User: The target is HigA from Halorhodospira halochloris.

Target sequence: MHKPAGAIHPGEILLEQFLEPAGIDGQRLADEIGLPAEDIAEIFAGTRSICADTALRLARFLGTAPELWLHLQNQYDLEITAASIETELMAIEPANGASENYPGTI

Starting binder: SEEAAASDRGLSALVNNIKEIILPLIRYRVPEERARRIVRKLAKRLSPEEKEQLAREIEEYLAEAEAADDDFDEEAIEMFRAVIEEIRQ

Co-folded model of the target and the binder:
């Protein structure tokens, strides 16, 4: 499945905006956070998700909130998946009153 | 009109996607200089009209957040301003 225009994987942000400015390459990141260098390379390439385990390690090493990485991953996943399943989503009928009295606010 | 509204909905998908990347940068306190660099790179993907749409949506988000919370964090306000400024560059 091809990536929709405008979708930005969090691995791109990690590499270009956090690591490269600090002079940290993928091998050093892998060593510092205790993950395989191949997994890190896949994250940079956008073929591996940043899961909670990775998000916690990145947060510790880079001094960020782990939620930053998870939210960026969630946004990417939603964009890619919404494009992929749009027809199926449109076939789902909203529950009666969902748009007005939606209980999901808790 | 209805066609303009439908066209806006399609055109604003990229704007919405970028907005959803920017808001976590503020919420999770990414340093301002880094947030500006990220925003600058993302904004290059937008037309001038899309940049203005994004800036207005973020301004509205900030105005609503301030109205809802008198103690709204001043550091967050400064970050919103920095991001909006960067988008309009």
């Amino acid at each position: 499945m091809h990536k929709p225009a405008g979708a930005i994987h969090p691995g791109e942000i990690l590499l270009e905006q956090f690591l490269e400015p600090a002079g940290i390459d993928g091998q050093r990141l892998a060593d510092e956070i205790g993950l395989p260098a191949e997994d890190i390379a896949e994250i940079f390439a956008g073929t591996r998700s940043i899961c909670a385990d990775t998000a916690l390690r990145l947060a510790r090493f880079l001094g960020t909130a782990p939620e930053l990485w998870l939210h960026l991953q969630n946004q990417y996943d939603l964009e890619i998946t919404a494009a992929s399943i749009e027809t199926e989503l449109m076939a789902i009928e909203p529950a009666n009153g969902a748009s007005e009295n939606y209980p999901g606010t808790i | 009109s209805e066609e303009a509204a439908a066209s806006d909905r399609g055109l604003s998908a990229l704007v919405n996607n970028i907005k959803e990347i920017i808001l976590p940068l503020i919420r999770y306190r990414v340093p301002e200089e880094r947030a500006r660099r990220i925003v600058r790179k993302l904004a290059k993907r937008l037309s001038p009209e899309e940049k203005e749409q994004l800036a207005r949506e973020i301004e509205e988000y900030l105005a609503e957040a301030e109205a809802a919370d008198d103690d709204f964090d001043e550091e967050a306000i400064e970050m919103f301003r920095a991001v909006i400024e960067e988008i309009r560059q």

Expert: Every structure and binding outcome discussed here is a computational prediction, not a measurement.

User: What does Arg45Val do to the binder?

Expert: It is predicted to impair binding. Arg45, in the binder's second helix, rests against target Ile8, whereas valine makes no lasting contact, probably because it is too short. Binder Leu14 also loses target Gly6. The starting design remains the reference.

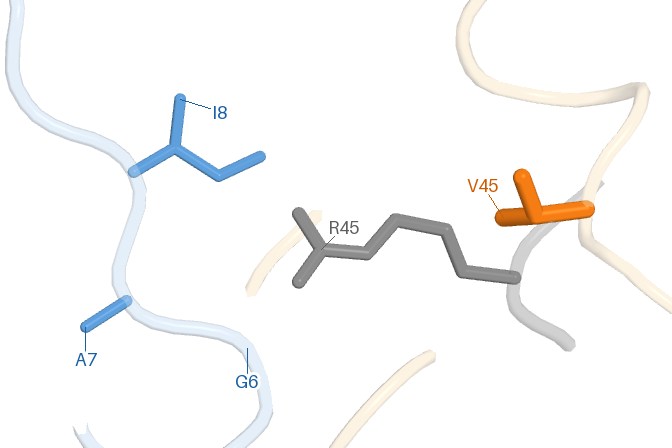
Arg45Val near target Gly6, Ala7 and Ile8, with the old side chain gray, the new one orange and target residues blue. The close-ups each come from a single predicted structure, whose polar contacts are dashed; the text goes by what most predictions agree on, which may be fewer bonds.

User: And Glu20Asp, in the first helix?

Expert: The modelled interaction hardly changes. Both acids lie against target Gln75, so the shorter side chain seems tolerated. The reference stays.

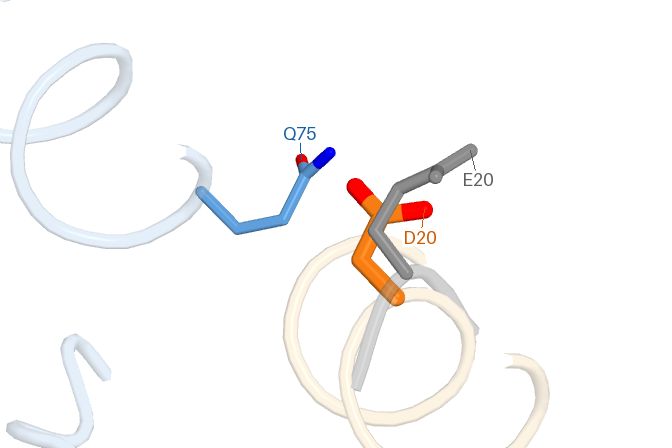
Glu20Asp beside target Gln75.

User: What about Pro24Tyr?

Expert: The modelled interaction gets far weaker, and the mutation is dropped. Pro24, in the first helix, sits against target His71. With tyrosine there is no reliable placement of the binder, which suggests too little room for a large ring.

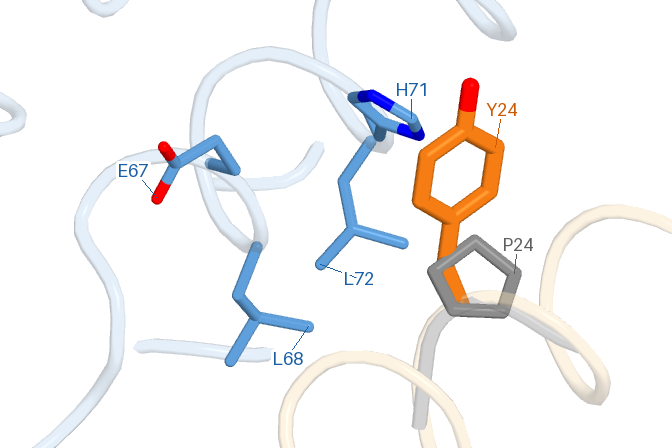
Pro24Tyr, overlaid on the earlier design's pose, with target Glu67, Leu68, His71 and Leu72.

User: How does Arg45Leu fare?

Expert: It is predicted to impair binding, so Arg45 stays. Leucine only grazes target Ile8 and the binder shifts, separating its Leu14 from target Gly6 and its Ile21 from target Leu72. As with valine, a hydrophobic side chain apparently cannot replace arginine's reach or charge.

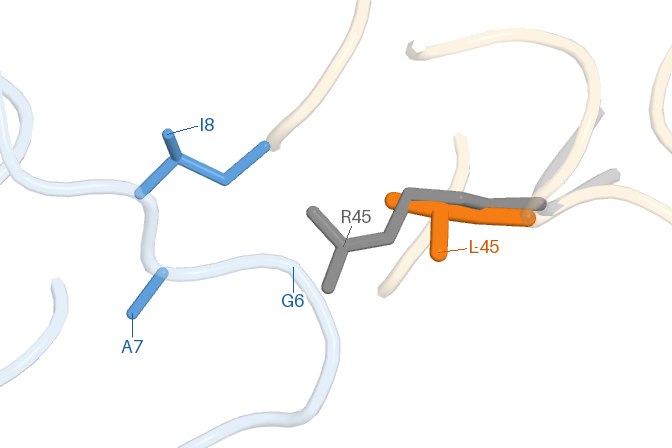
Arg45Leu near target Gly6, Ala7 and Ile8.

User: What happens with Pro24Ala?

Expert: The modelled interaction gets stronger, making this the new reference. Alanine keeps the contact with target His71 and, unlike proline, has a backbone NH for helical hydrogen bonding, which may let the helix settle better. Binder Asn17 moves its hydrogen bond from the backbone of target Gly6 to that of Ile8, touching Ala7 and leaving Glu79. Binder Ile18 now meets target Ile8 too.

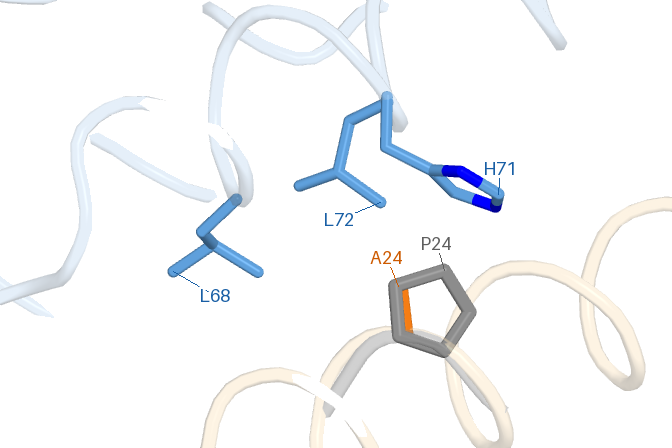
Pro24Ala with target Leu68, His71 and Leu72.

User: And Ala24Phe from there?

Expert: Predicted binding is severely impaired, and Ala24 stays. Where alanine fits against target His71, phenylalanine leaves the binder without a dependable pose. Both aromatic residues behave alike, pointing to bulk as the problem.

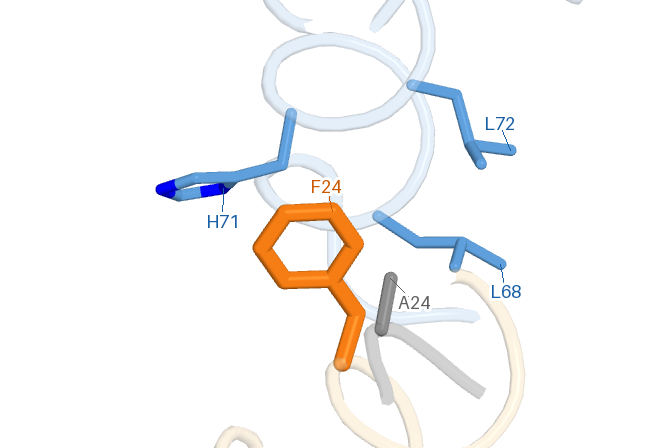
Ala24Phe with target Leu68, His71 and Leu72.

User: What does Lys41Asn do?

Expert: It is predicted to improve binding and joins the reference. This second-helix position trades a salt bridge with target Glu16 for a hydrogen bond to target Gln17. A short amide may pair more cheaply than a flexible lysine. The first helix adjusts too: binder Asn17 returns to the backbone of target Gly6, while the recent contacts of Asn17 and Ile18 with target Ala7 and Ile8 fade.

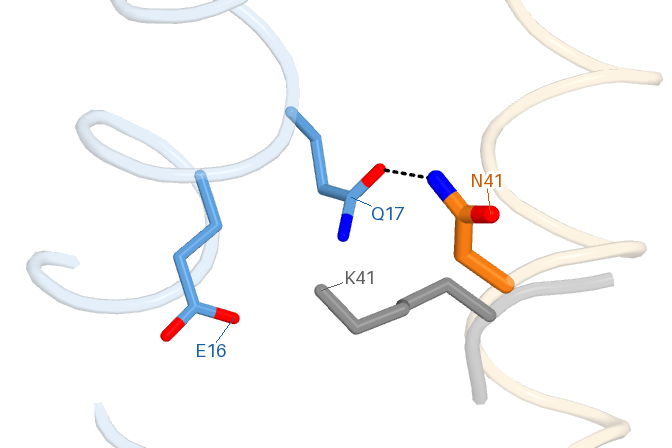
Lys41Asn with target Glu16 and Gln17.

User: How about Ile38Tyr?

Expert: The modelled interaction gets much weaker, so the reference is unchanged. Ile38, in the second helix, nestles against target Gln17 and Phe18. Tyrosine keeps only Gln17, suggesting that its ring cannot reproduce isoleucine's hydrophobic fit with Phe18.

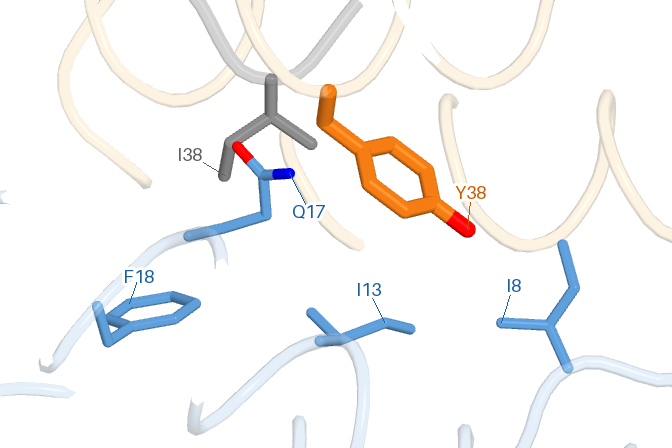
Ile38Tyr with target Ile8, Ile13, Gln17 and Phe18.

User: And Ile21Glu?

Expert: This is predicted to impair binding greatly and is discarded. Glutamate touches the same target residues from the first helix as isoleucine, Ile8 and Leu72. Both are hydrophobic, so the likely cost is burying a charge without a partner.

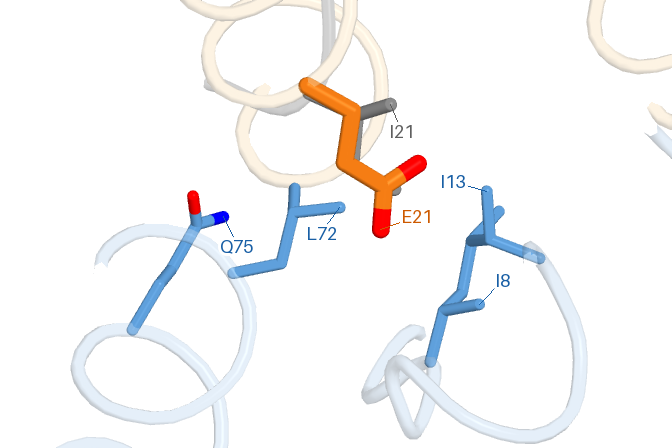
Ile21Glu with target Ile8, Ile13, Leu72 and Gln75.

User: What comes of Ala13Ser+Tyr28Lys?

Expert: The modelled interaction becomes far weaker, and neither mutation is kept. Binder Ala13 only brushes target Ala5 and Glu79, while serine hydrogen-bonds to Glu79. Further along the first helix, Tyr28 covers target Glu67, Leu68 and His71, and lysine loses His71. Losing the ring is a plausible cause, but this round cannot separate the two mutations.

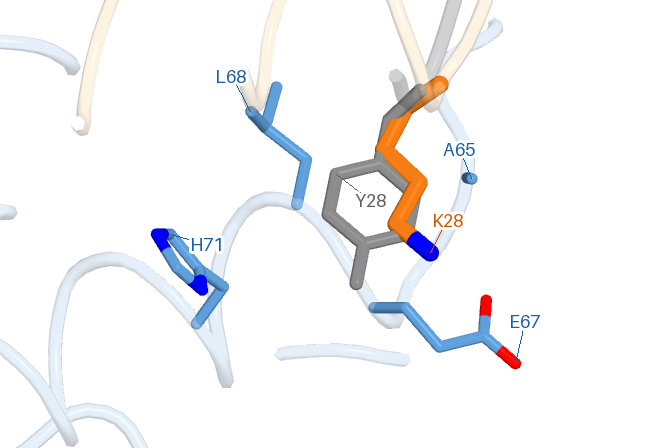
Tyr28Lys with target Ala65, Glu67, Leu68 and His71.

User: What about Ile38Asp?

Expert: Predicted binding is badly impaired, so Ile38 remains. Its packing against target Gln17 and Phe18 gives way to an uncertain pose. Aspartate is short and charged, and together with the tyrosine result this suggests a need for both the right shape and a nonpolar surface.

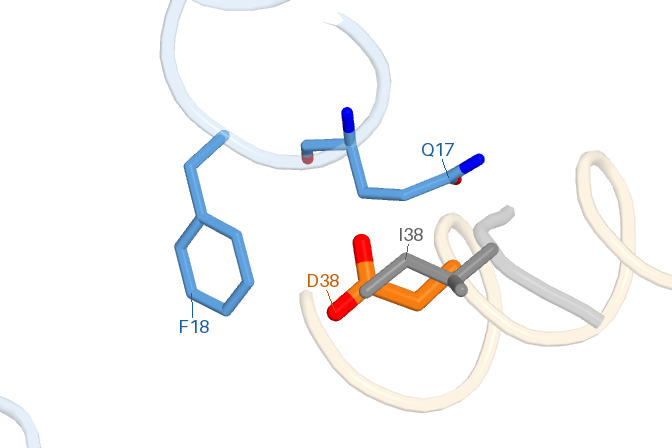
Ile38Asp with target Gln17 and Phe18.

User: How does Ile18Gly turn out?

Expert: The modelled interaction gets much weaker, and the reference holds. Binder Ile18 only skims target Ile8, and glycine makes no stable contact. Binder Asn17 loses its hydrogen bond to target Gly6, though binder Arg45 regains target Ile8. The loss seems large for such a light contact, so glycine may be loosening the first helix or the binder's core.

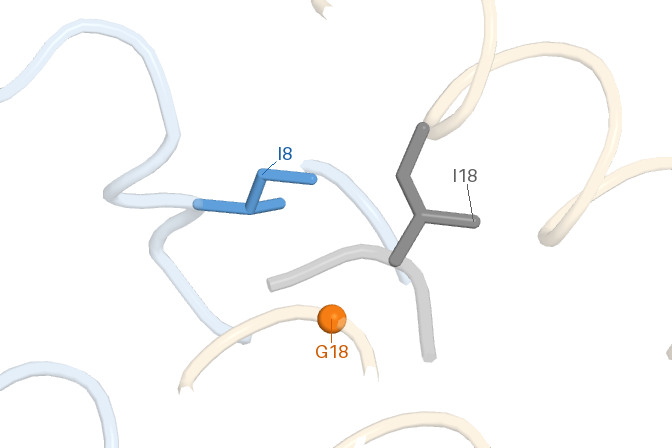
Ile18Gly near target Ile8.

User: And Ile21Tyr?

Expert: It is predicted to impair binding sharply and is set aside. Tyrosine retains target Ile8 and Leu72, adds Ile13 and Gln75, and hydrogen-bonds to the Ile8 backbone, while binder Asn17 stops packing against target Gly6. The extra contacts do not explain the result, though a bulky, polar-tipped ring may strain this hydrophobic site.

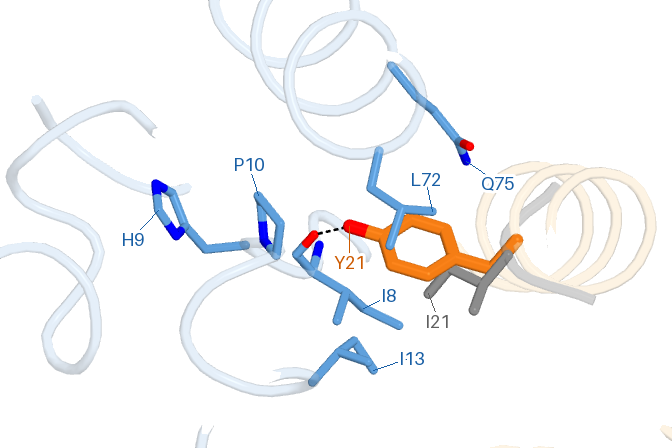
Ile21Tyr with target Ile8, His9, Pro10, Ile13, Leu72 and Gln75.

User: What does Glu20Arg+Arg34His do?

Expert: The modelled interaction gets stronger, and both mutations enter the reference. Arginine at 20 lies against target Gln75, as glutamate did, and its charge may suit the acidic target. In the second helix, histidine at 34 keeps arginine's contact with target Phe18 and adds a hydrogen bond to the backbone of target Gln17. Binder Asn17 packs less against target Gly6. Neither mutation can be credited alone.

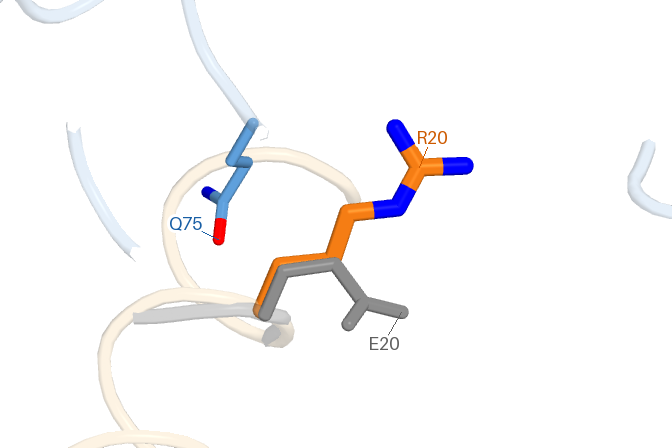
Glu20Arg beside target Gln75.

User: How about Asn17Thr?

Expert: Predicted binding is about the same, so Asn17 stays. Threonine preserves its hydrogen bonds to target Glu79 and the Gly6 backbone, packs against target Gly6, Ile8 and Glu79, and bonds to target Gln75 through the backbone. Binder Arg20 also gains a salt bridge with target Glu79. Why these additions bring no benefit is unclear.

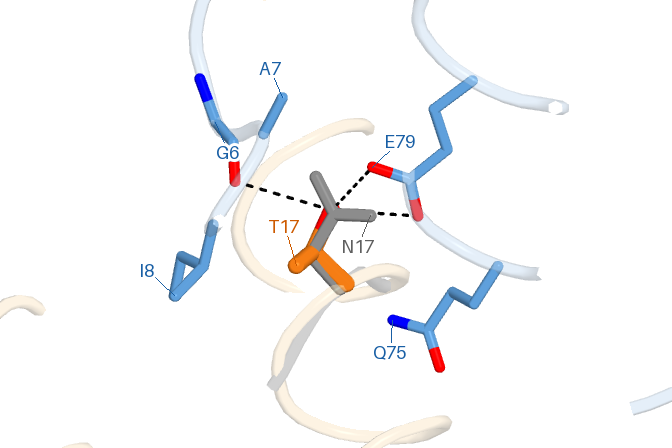
Asn17Thr with target Gly6, Ala7, Ile8, Gln75 and Glu79.

User: And Ile18Val+Leu42Asp?

Expert: The modelled interaction gets far weaker, and both are dropped. Binder Ile18 and Leu42 only lightly touch target Ile8 and Ile13, respectively, yet the variant has no trustworthy pose. A charge at 42 could disrupt hydrophobic packing around the second helix, but the smaller valine may contribute too.

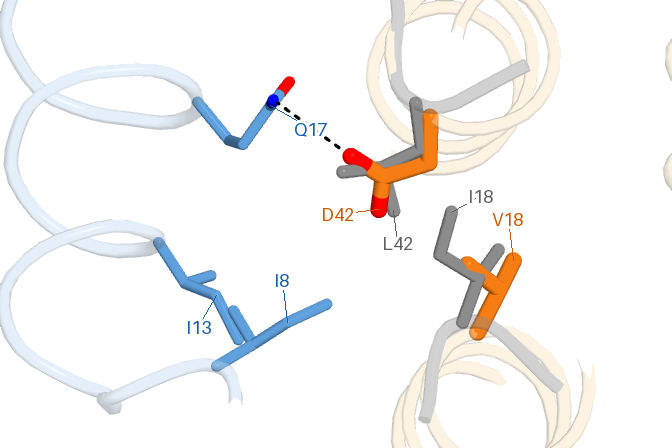
Ile18Val+Leu42Asp with target Ile8, Ile13 and Gln17.

User: What happens with His34Gln?

Expert: The modelled interaction is essentially unchanged, and His34 stays. Glutamine still lies against target Phe18 but lacks the hydrogen bond to the backbone of target Gln17, suggesting that this bond contributes little.

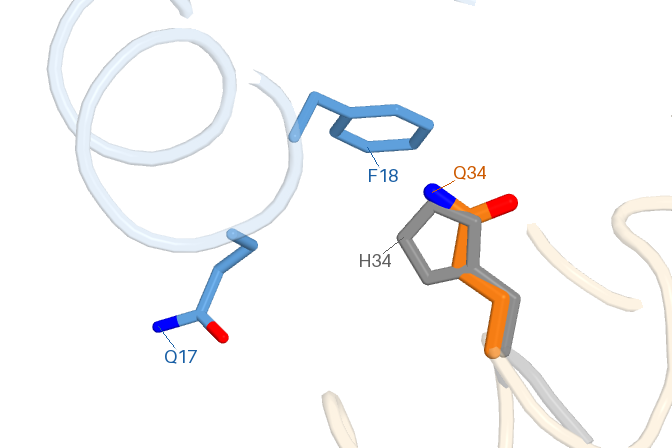
His34Gln with target Gln17 and Phe18.

User: And Gln53Thr?

Expert: It makes no real difference to predicted binding and is not adopted. Neither side chain at this third-helix position holds a contact with the target. Binder Glu2 comes near the like-charged target Glu100, at no apparent cost.

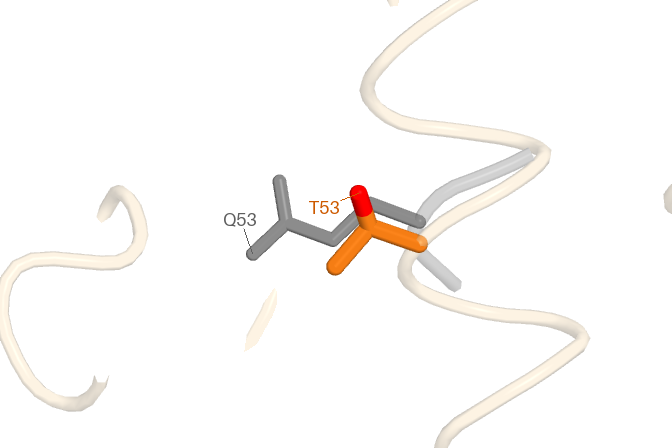
Gln53Thr, with no target residue close enough to be drawn.

User: Which design comes out best overall?

Expert: The one carrying Glu20Arg+Pro24Ala+Arg34His+Lys41Asn. Its interface is confidently modelled, and its predicted binding is far stronger than the starting design's.

Final binder: SEEAAASDRGLSALVNNIKRIILALIRYRVPEEHARRIVRNLAKRLSPEEKEQLAREIEEYLAEAEAADDDFDEEAIEMFRAVIEEIRQ

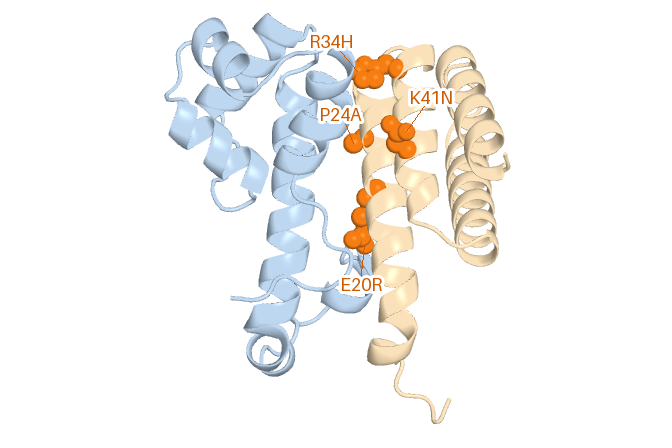
The final complex, with the target pale blue, the binder pale orange and side chains that differ from the start as orange spheres.

User: What does this target want from a binder?

Expert: The predictions favor compact hydrophobic side chains at the center: binder Ile21 against target Ile8, Ile13 and Leu72, and binder Ile38 against target Gln17 and Phe18. Acids and tyrosine fare poorly at both. They favor a small residue at 24, facing target His71, with alanine ahead of proline and aromatics to be avoided. Binder Tyr28, spanning target Ala65, Glu67, Leu68 and His71, looks worth keeping, as does binder Leu42, though each was changed only in a pair. Binder Ile18 should not become glycine.

Around that center, the predictions favor polar residues: asparagine or threonine at 17 for target Gly6 and Glu79, and asparagine at 41 for target Gln17. Arginine at 45, which ends up forming salt bridges with target Glu12 and Glu16, is preferred to valine or leucine. Arginine at 20, by target Gln75, is favored together with histidine or glutamine at 34, by target Phe18. Throughout, well-matched size and chemistry appear to matter more than added contacts.